Designing a nanobody against a DsrE family protein

The target, a DsrE family protein from Alphaproteobacteria: MDVMVHISSADGAAVAGPLMRALTRAGGAWGCFVTNDGVRLLDDDGIIEAMSGAARAVVCERSWEKTGRAVADCPIEKGSQTINSAMMAEARRLVSL

The starting nanobody, numbered sequentially along its chain: QVQLQESGGGLVQAGGSLRLSCAASRSNGFPLYANWYRQPPGMQRELVATIYINGYPDYADSVKGRFTISRDRARNTVYLQMNSLKPEDTGVYYCNAKIYFEGSPGGGEYWGQGTQVTVSS

Predicted structure:
Amino acid sequence: MDVMVHISSADGAAVAGPLMRALTRAGGAWGCFVTNDGVRLLDDDGIIEAMSGAARAVVCERSWEKTGRAVADCPIEKGSQTINSAMMAEARRLVSL
Amino acid sequence: QVQLQESGGGLVQAGGSLRLSCAASRSNGFPLYANWYRQPPGMQRELVATIYINGYPDYADSVKGRFTISRDRARNTVYLQMNSLKPEDTGVYYCNAKIYFEGSPGGGEYWGQGTQVTVSS
Repeated sequence: MDVMVHISSADGAAVAGPLMRALTRAGGAWGCFVTNDGVRLLDDDGIIEAMSGAARAVVCERSWEKTGRAVADCPIEKGSQTINSAMMAEARRLVSL
Repeated sequence: QVQLQESGGGLVQAGGSLRLSCAASRSNGFPLYANWYRQPPGMQRELVATIYINGYPDYADSVKGRFTISRDRARNTVYLQMNSLKPEDTGVYYCNAKIYFEGSPGGGEYWGQGTQVTVSS
């Protein structure tokens, strides 16, 4: 994995979509892990569409549960901090939003 | 109005295979994610498989290794390949998807009418 995008707050909402689209255009493998207040980005269909180019896209399952949304409503894989740690270890570059 | 249409159900002997299809009525929609559910006779509807926005699949334990969910973006169609079918796989299979339309506010969640799968022993 070339780039991992770690999303832990809603503050990066304006940048997240454009960044993901740029990573997809660049052609390298990229992934993302969404946790804490970052789950609010999963309310934005445009950002979700931008995740279509990810080799792996994972949301912290505890953070998803706190939203109160159904399991079947989740547009990306649910996972734990174990997956977060594995993705961070594999990535050549980490970007935090 | 978008409608999802399932096809490919039928009667099959145990050990056989079926491939279900789920097509959207509009080709300009972008499926954000899709699910297959089934409703066995006399039971509640249960989730069988999911395909996420990036094409990553997930399965119920009862079908893992036997069923494969996939998507053909060019045909705007989601498939469920069902191998090694068992009588307990009998039920009505429904597709469900959230679809994004460029230029429209938000996306919508849609359900198909269902397709019957009957597995005889």

All structures and outcomes here come from computation, not from experiment.

The first design changes Y to S at position 33, Y to K at 52 and Y to F at 100. Of the two, the starting nanobody is predicted to be the better binder. In CDR1, Y33 lies against the target's D73, C74 and P75 and hydrogen bonds to the D73 backbone; serine keeps none of this. In CDR2, K52 trades contact with the target's E77 for a backbone hydrogen bond to C74, while F100 in CDR3 still meets the target's D45. Losing the ring at 33 is a plausible cause, and the start remains the current lead.

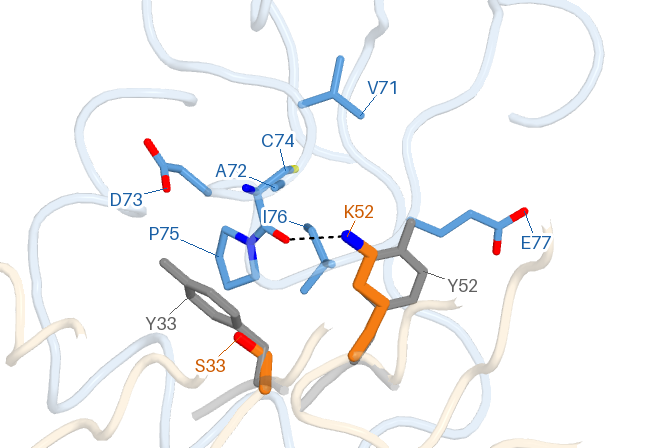
Y to K at 52 and Y to S at 33 beside target residues V71 to E77, with old side chains gray, new ones orange and the target blue. Only one of the repeated predictions is pictured each time, with dashes for its possible hydrogen bonds; the description keeps to bonds found in a majority of the models.

Next come K to R at position 98 and G to K at 106, both in CDR3. The variant is thought to be better able to bind. Arginine keeps the salt bridge to the target's D45 without lysine's closeness to the like-charged target R69. K106 makes no lasting contact, and the binder's N35 gains a hydrogen bond to the target's A72 backbone. Less repulsion may explain the gain, though neither change is tested alone. This design becomes the current lead.

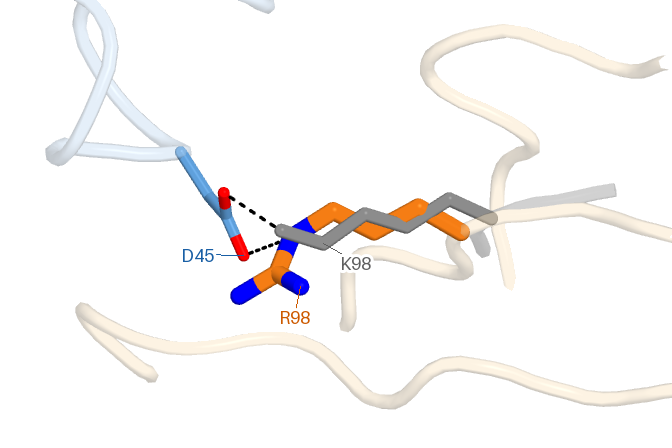
K to R at 98 with the target's D45.

With L to D at position 32, Y to D at 56 and E to D at 109, affinity will probably fall sharply. No reliable pose emerges, so only the old contacts guide us. L32 rests on the target's D45, I48 and E49, where an aspartate would plausibly be repelled by two helix carboxylates. The changes are dropped.

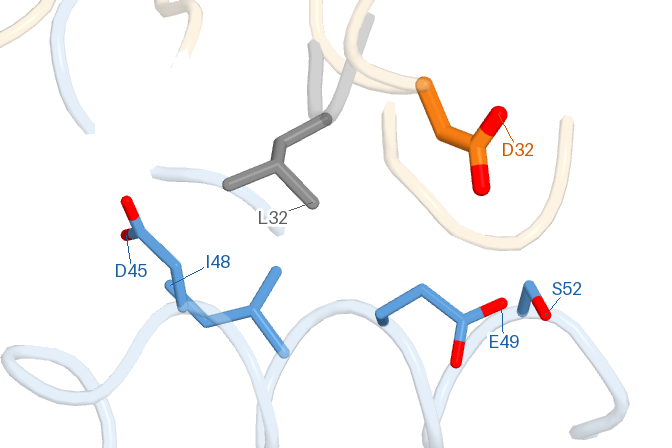
L to D at 32, laid onto the earlier pose, near the target's D45, I48 and E49.

L to P at position 32, with Y to W at 52, is probably far looser than the current lead. The model cannot place this binder with confidence. Proline may distort CDR1, and tryptophan may be too large where tyrosine meets the target's P75, I76 and E77. Neither is kept.

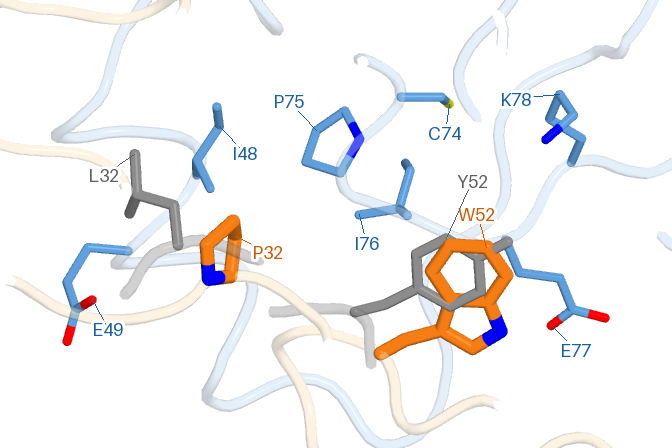
Y to W at 52 and L to P at 32 near the target's I48, E49 and C74 to K78.

The binder bearing only Y to T at position 52 is predicted to engage the target far more tightly. Threonine keeps contact with the target's P75 and I76 but gives up E77. The binder's N35 and framework L47 now press on the target's A72, and its N54 hydrogen bonds to the target's M51 backbone, while binder I53 and N54 shed some helix packing. The smaller side chain seems to let the surfaces settle differently. This is the new current lead.

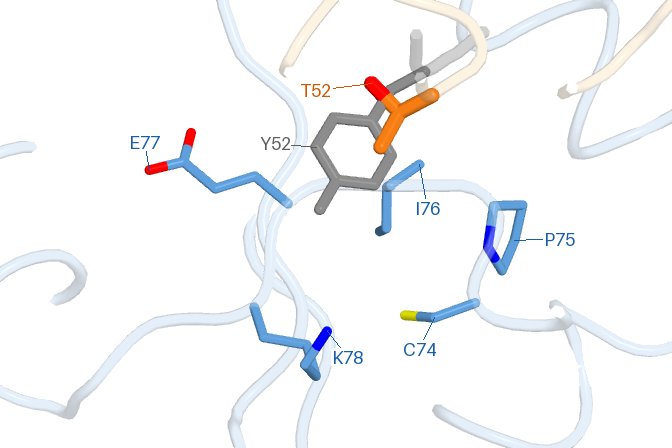
Y to T at 52 beside the target's C74 to K78.

Together, T to G at position 50, T to Y at 52 and Y to R at 56 make predicted binding much weaker. Glycine loses a faint touch on the target's A72, and the new arginine forms a salt bridge with the target's E77 but sits near the target's own R56. With tyrosine back, the binder's N35 packing on A72 and N54 bond to M51 disappear, supporting the idea that bulk at 52 is costly. T52 stays.

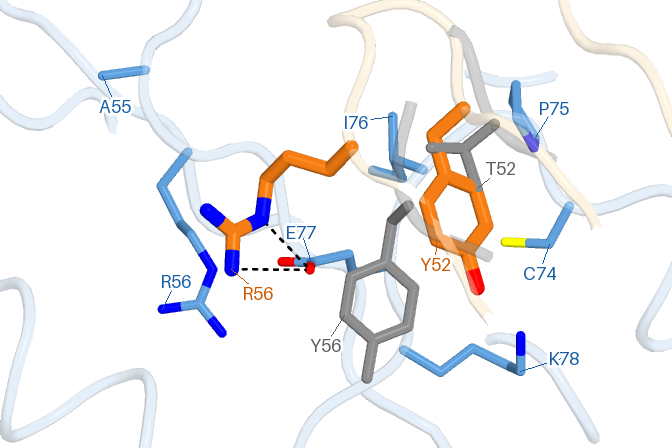
T to Y at 52 and Y to R at 56 near the target's R56, P75, I76 and E77.

Now take N to Y at position 54 and R to Y at 98. Between this design and the current lead, the lead is by far the better predicted binder. The variant has no dependable pose. N54 hydrogen bonds to the target backbone at M51, S52 and A54, and R98 pairs with the target's D45. Tyrosines probably replace neither the compact amide nor the charge, so both originals stay.

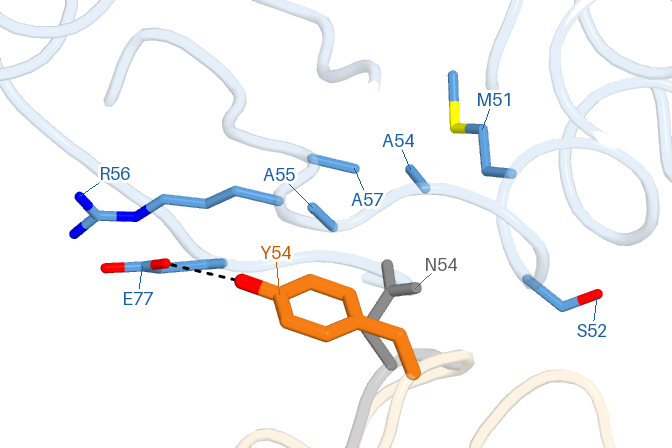
N to Y at 54 near the target's M51, S52 and A54.

Changing L to M at position 32, T to E at 52 and D to M at 58 is thought to leave the binder much less able to bind. Again the pose is uncertain. Methionine alters the shape facing the target's I48, and glutamate brings length and charge to nonpolar P75 and I76; binder D58 has no regular contact to lose. The blame cannot be divided, and the lead stands.

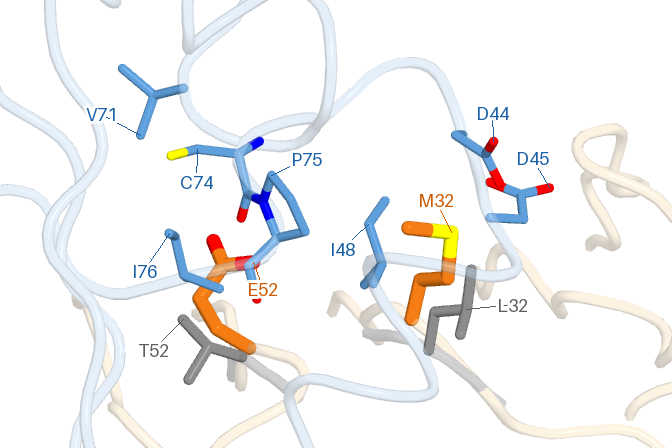
L to M at 32 and T to E at 52, laid onto the earlier pose, near the target's D45, I48, P75 and I76.

After F to Y at position 30, L to H at 32 and Y to G at 100, affinity will probably drop steeply. Y30 only grazes the target's E49, H32 loses it, and glycine gives up tyrosine's contacts with the target's D45, G46 and E49. The binder's G107 gains a backbone hydrogen bond to D45, apparently too little to offset thinner cover of this helix. Nothing is carried forward.

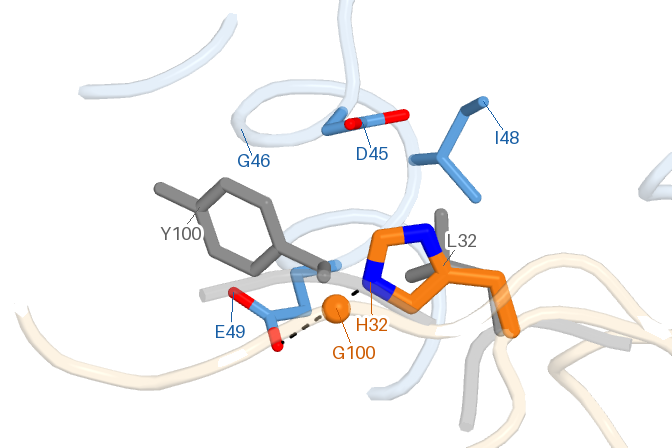
L to H at 32 and Y to G at 100 with the target's D45, G46, I48 and E49.

The design with P to V at position 31, Y to K at 100 and E to N at 109 is probably tighter than the current lead. Lysine still lies against the target's D45 and adds a salt bridge to E49. V31 makes no steady contact, and N109 brushes the target's D73. The binder's G107 gains a hydrogen bond to D45, while its Y33 loses one to D73. Better charge matching is a likely reason, though no change is isolated. All three enter the current lead.

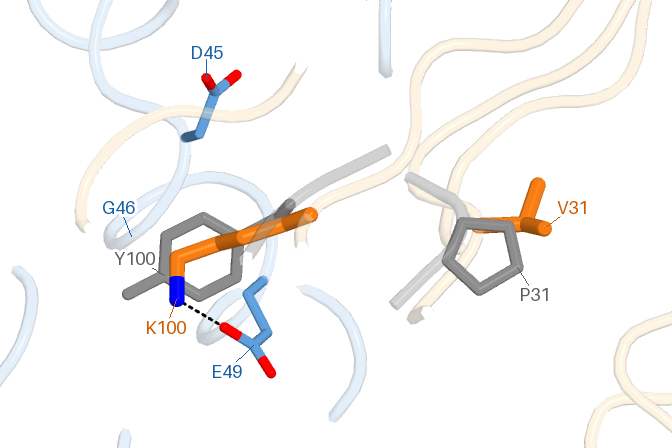
Y to K at 100 and P to V at 31 with the target's D45, G46 and E49.

The binder bearing E to D at position 102 is expected to hold on about as tightly as the current lead. Neither acid keeps in touch with the target, and E102 stays.

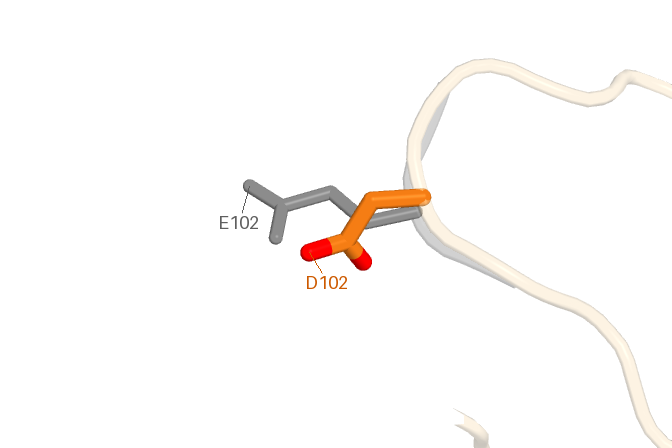
E to D at 102, with no target residue close enough to draw.

F to L at position 30 makes predicted binding little different. Leucine keeps contact with the target's E49 and loses S52, suggesting that the ring is dispensable. The lead retains F30.

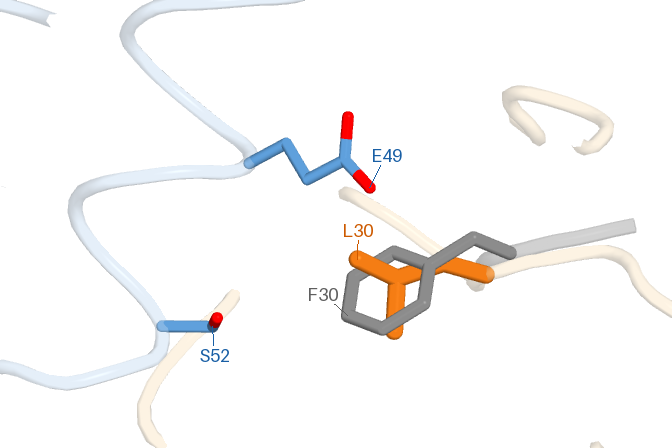
F to L at 30 with the target's E49 and S52.

For D to S at position 58, neither the variant nor the current lead is the clearly better predicted binder. Neither side chain reliably meets the target, and D58 remains.

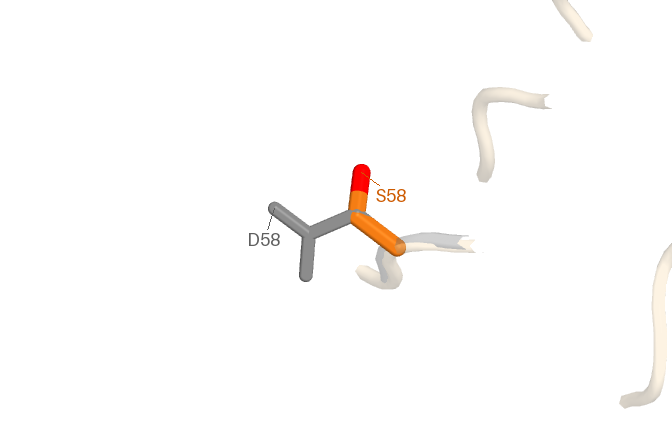
D to S at 58, with no target residue in range.

F to P at position 101 is thought to leave the binder about as able to bind. Neither residue makes steady contact. The binder's Y33 regains its bond to the target's D73 backbone, while its F30 leaves the target's E49 and S52. The lead is unchanged.

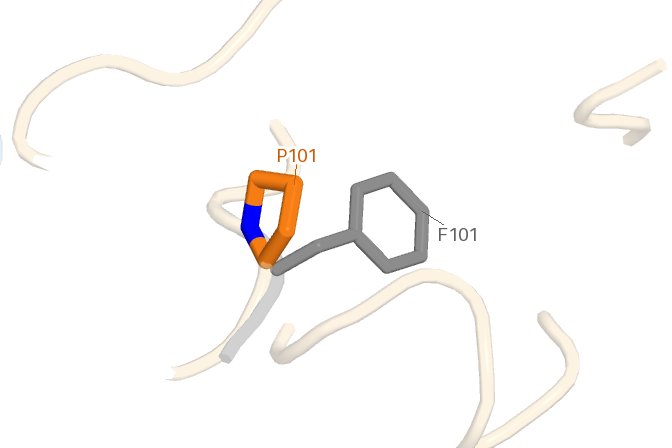
F to P at 101, with no target residue nearby.

With I to V at position 53, S to R at 104 and G to D at 108, affinity will probably stay put. Valine preserves packing on the target's I48 and S52 and the backbone hydrogen bond to P75, and adds contact with M51. The two CDR3 positions stay out of steady contact. None is adopted.

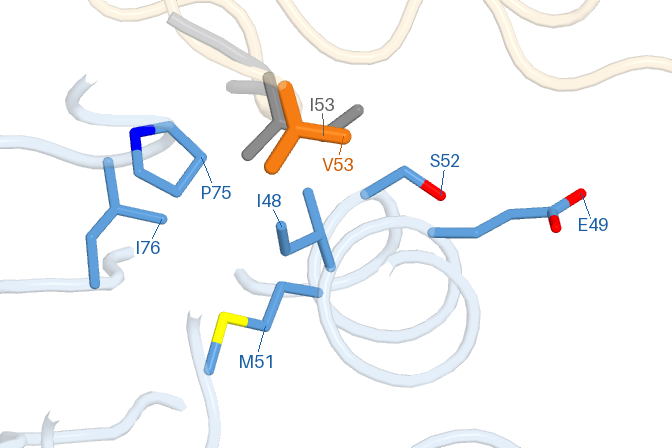
I to V at 53 among the target's I48, M51, S52 and P75.

Combining D to S at position 58 with F to P at 101 is probably indistinguishable from the current lead, as each is alone. Neither position holds the target, and the binder's F30 again loses its contacts at no apparent cost. The lead stands.

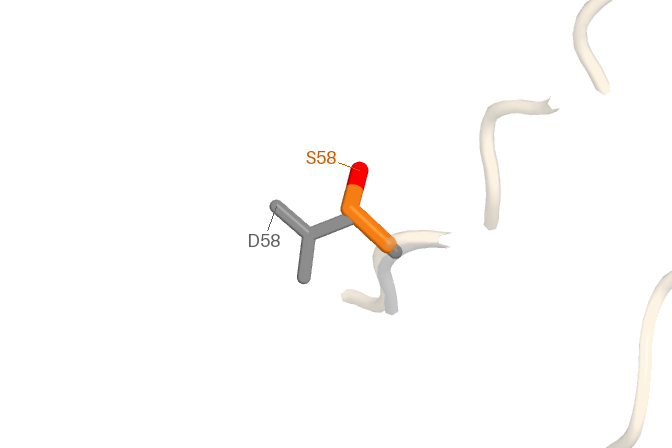
D to S at 58, with no target residue near enough to show.

The best design overall carries V31, T52, R98, K100, K106 and N109, and is predicted to bind far better than the start: QVQLQESGGGLVQAGGSLRLSCAASRSNGFVLYANWYRQPPGMQRELVATITINGYPDYADSVKGRFTISRDRARNTVYLQMNSLKPEDTGVYYCNARIKFEGSPKGGNYWGQGTQVTVSS

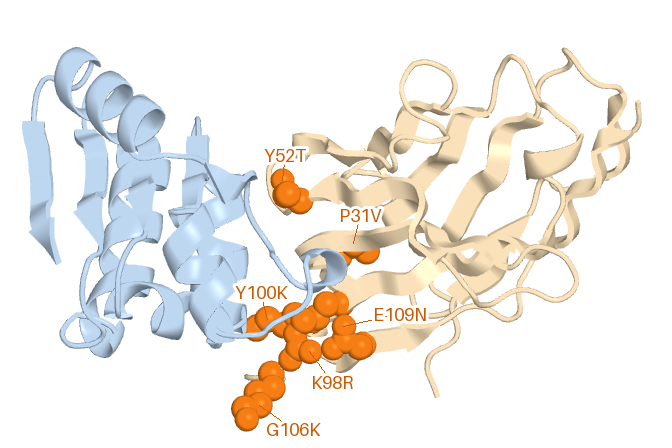
The final complex, target pale blue and binder pale orange, with side chains that differ from the start as orange spheres.

The predictions favor positive side chains at binder positions 98 and 100, facing the target's acidic D45 and E49, with leucine at 32 against I48. Most clearly, they favor small, uncharged threonine at 52 on the target's P75 and I76. Around it, the favored design keeps binder Y33 on the target's D73 and P75, a branched nonpolar residue at 53, and asparagines at 35 and 54 bonding to the target backbone. Binder positions 30, 58, 101 and 102 tolerate the changes tried. Avoid long or bulky side chains at 52, and be wary of replacing L32, Y33, N54 or R98 or stripping position 100 to glycine, although that warning rests on designs with several changes at once.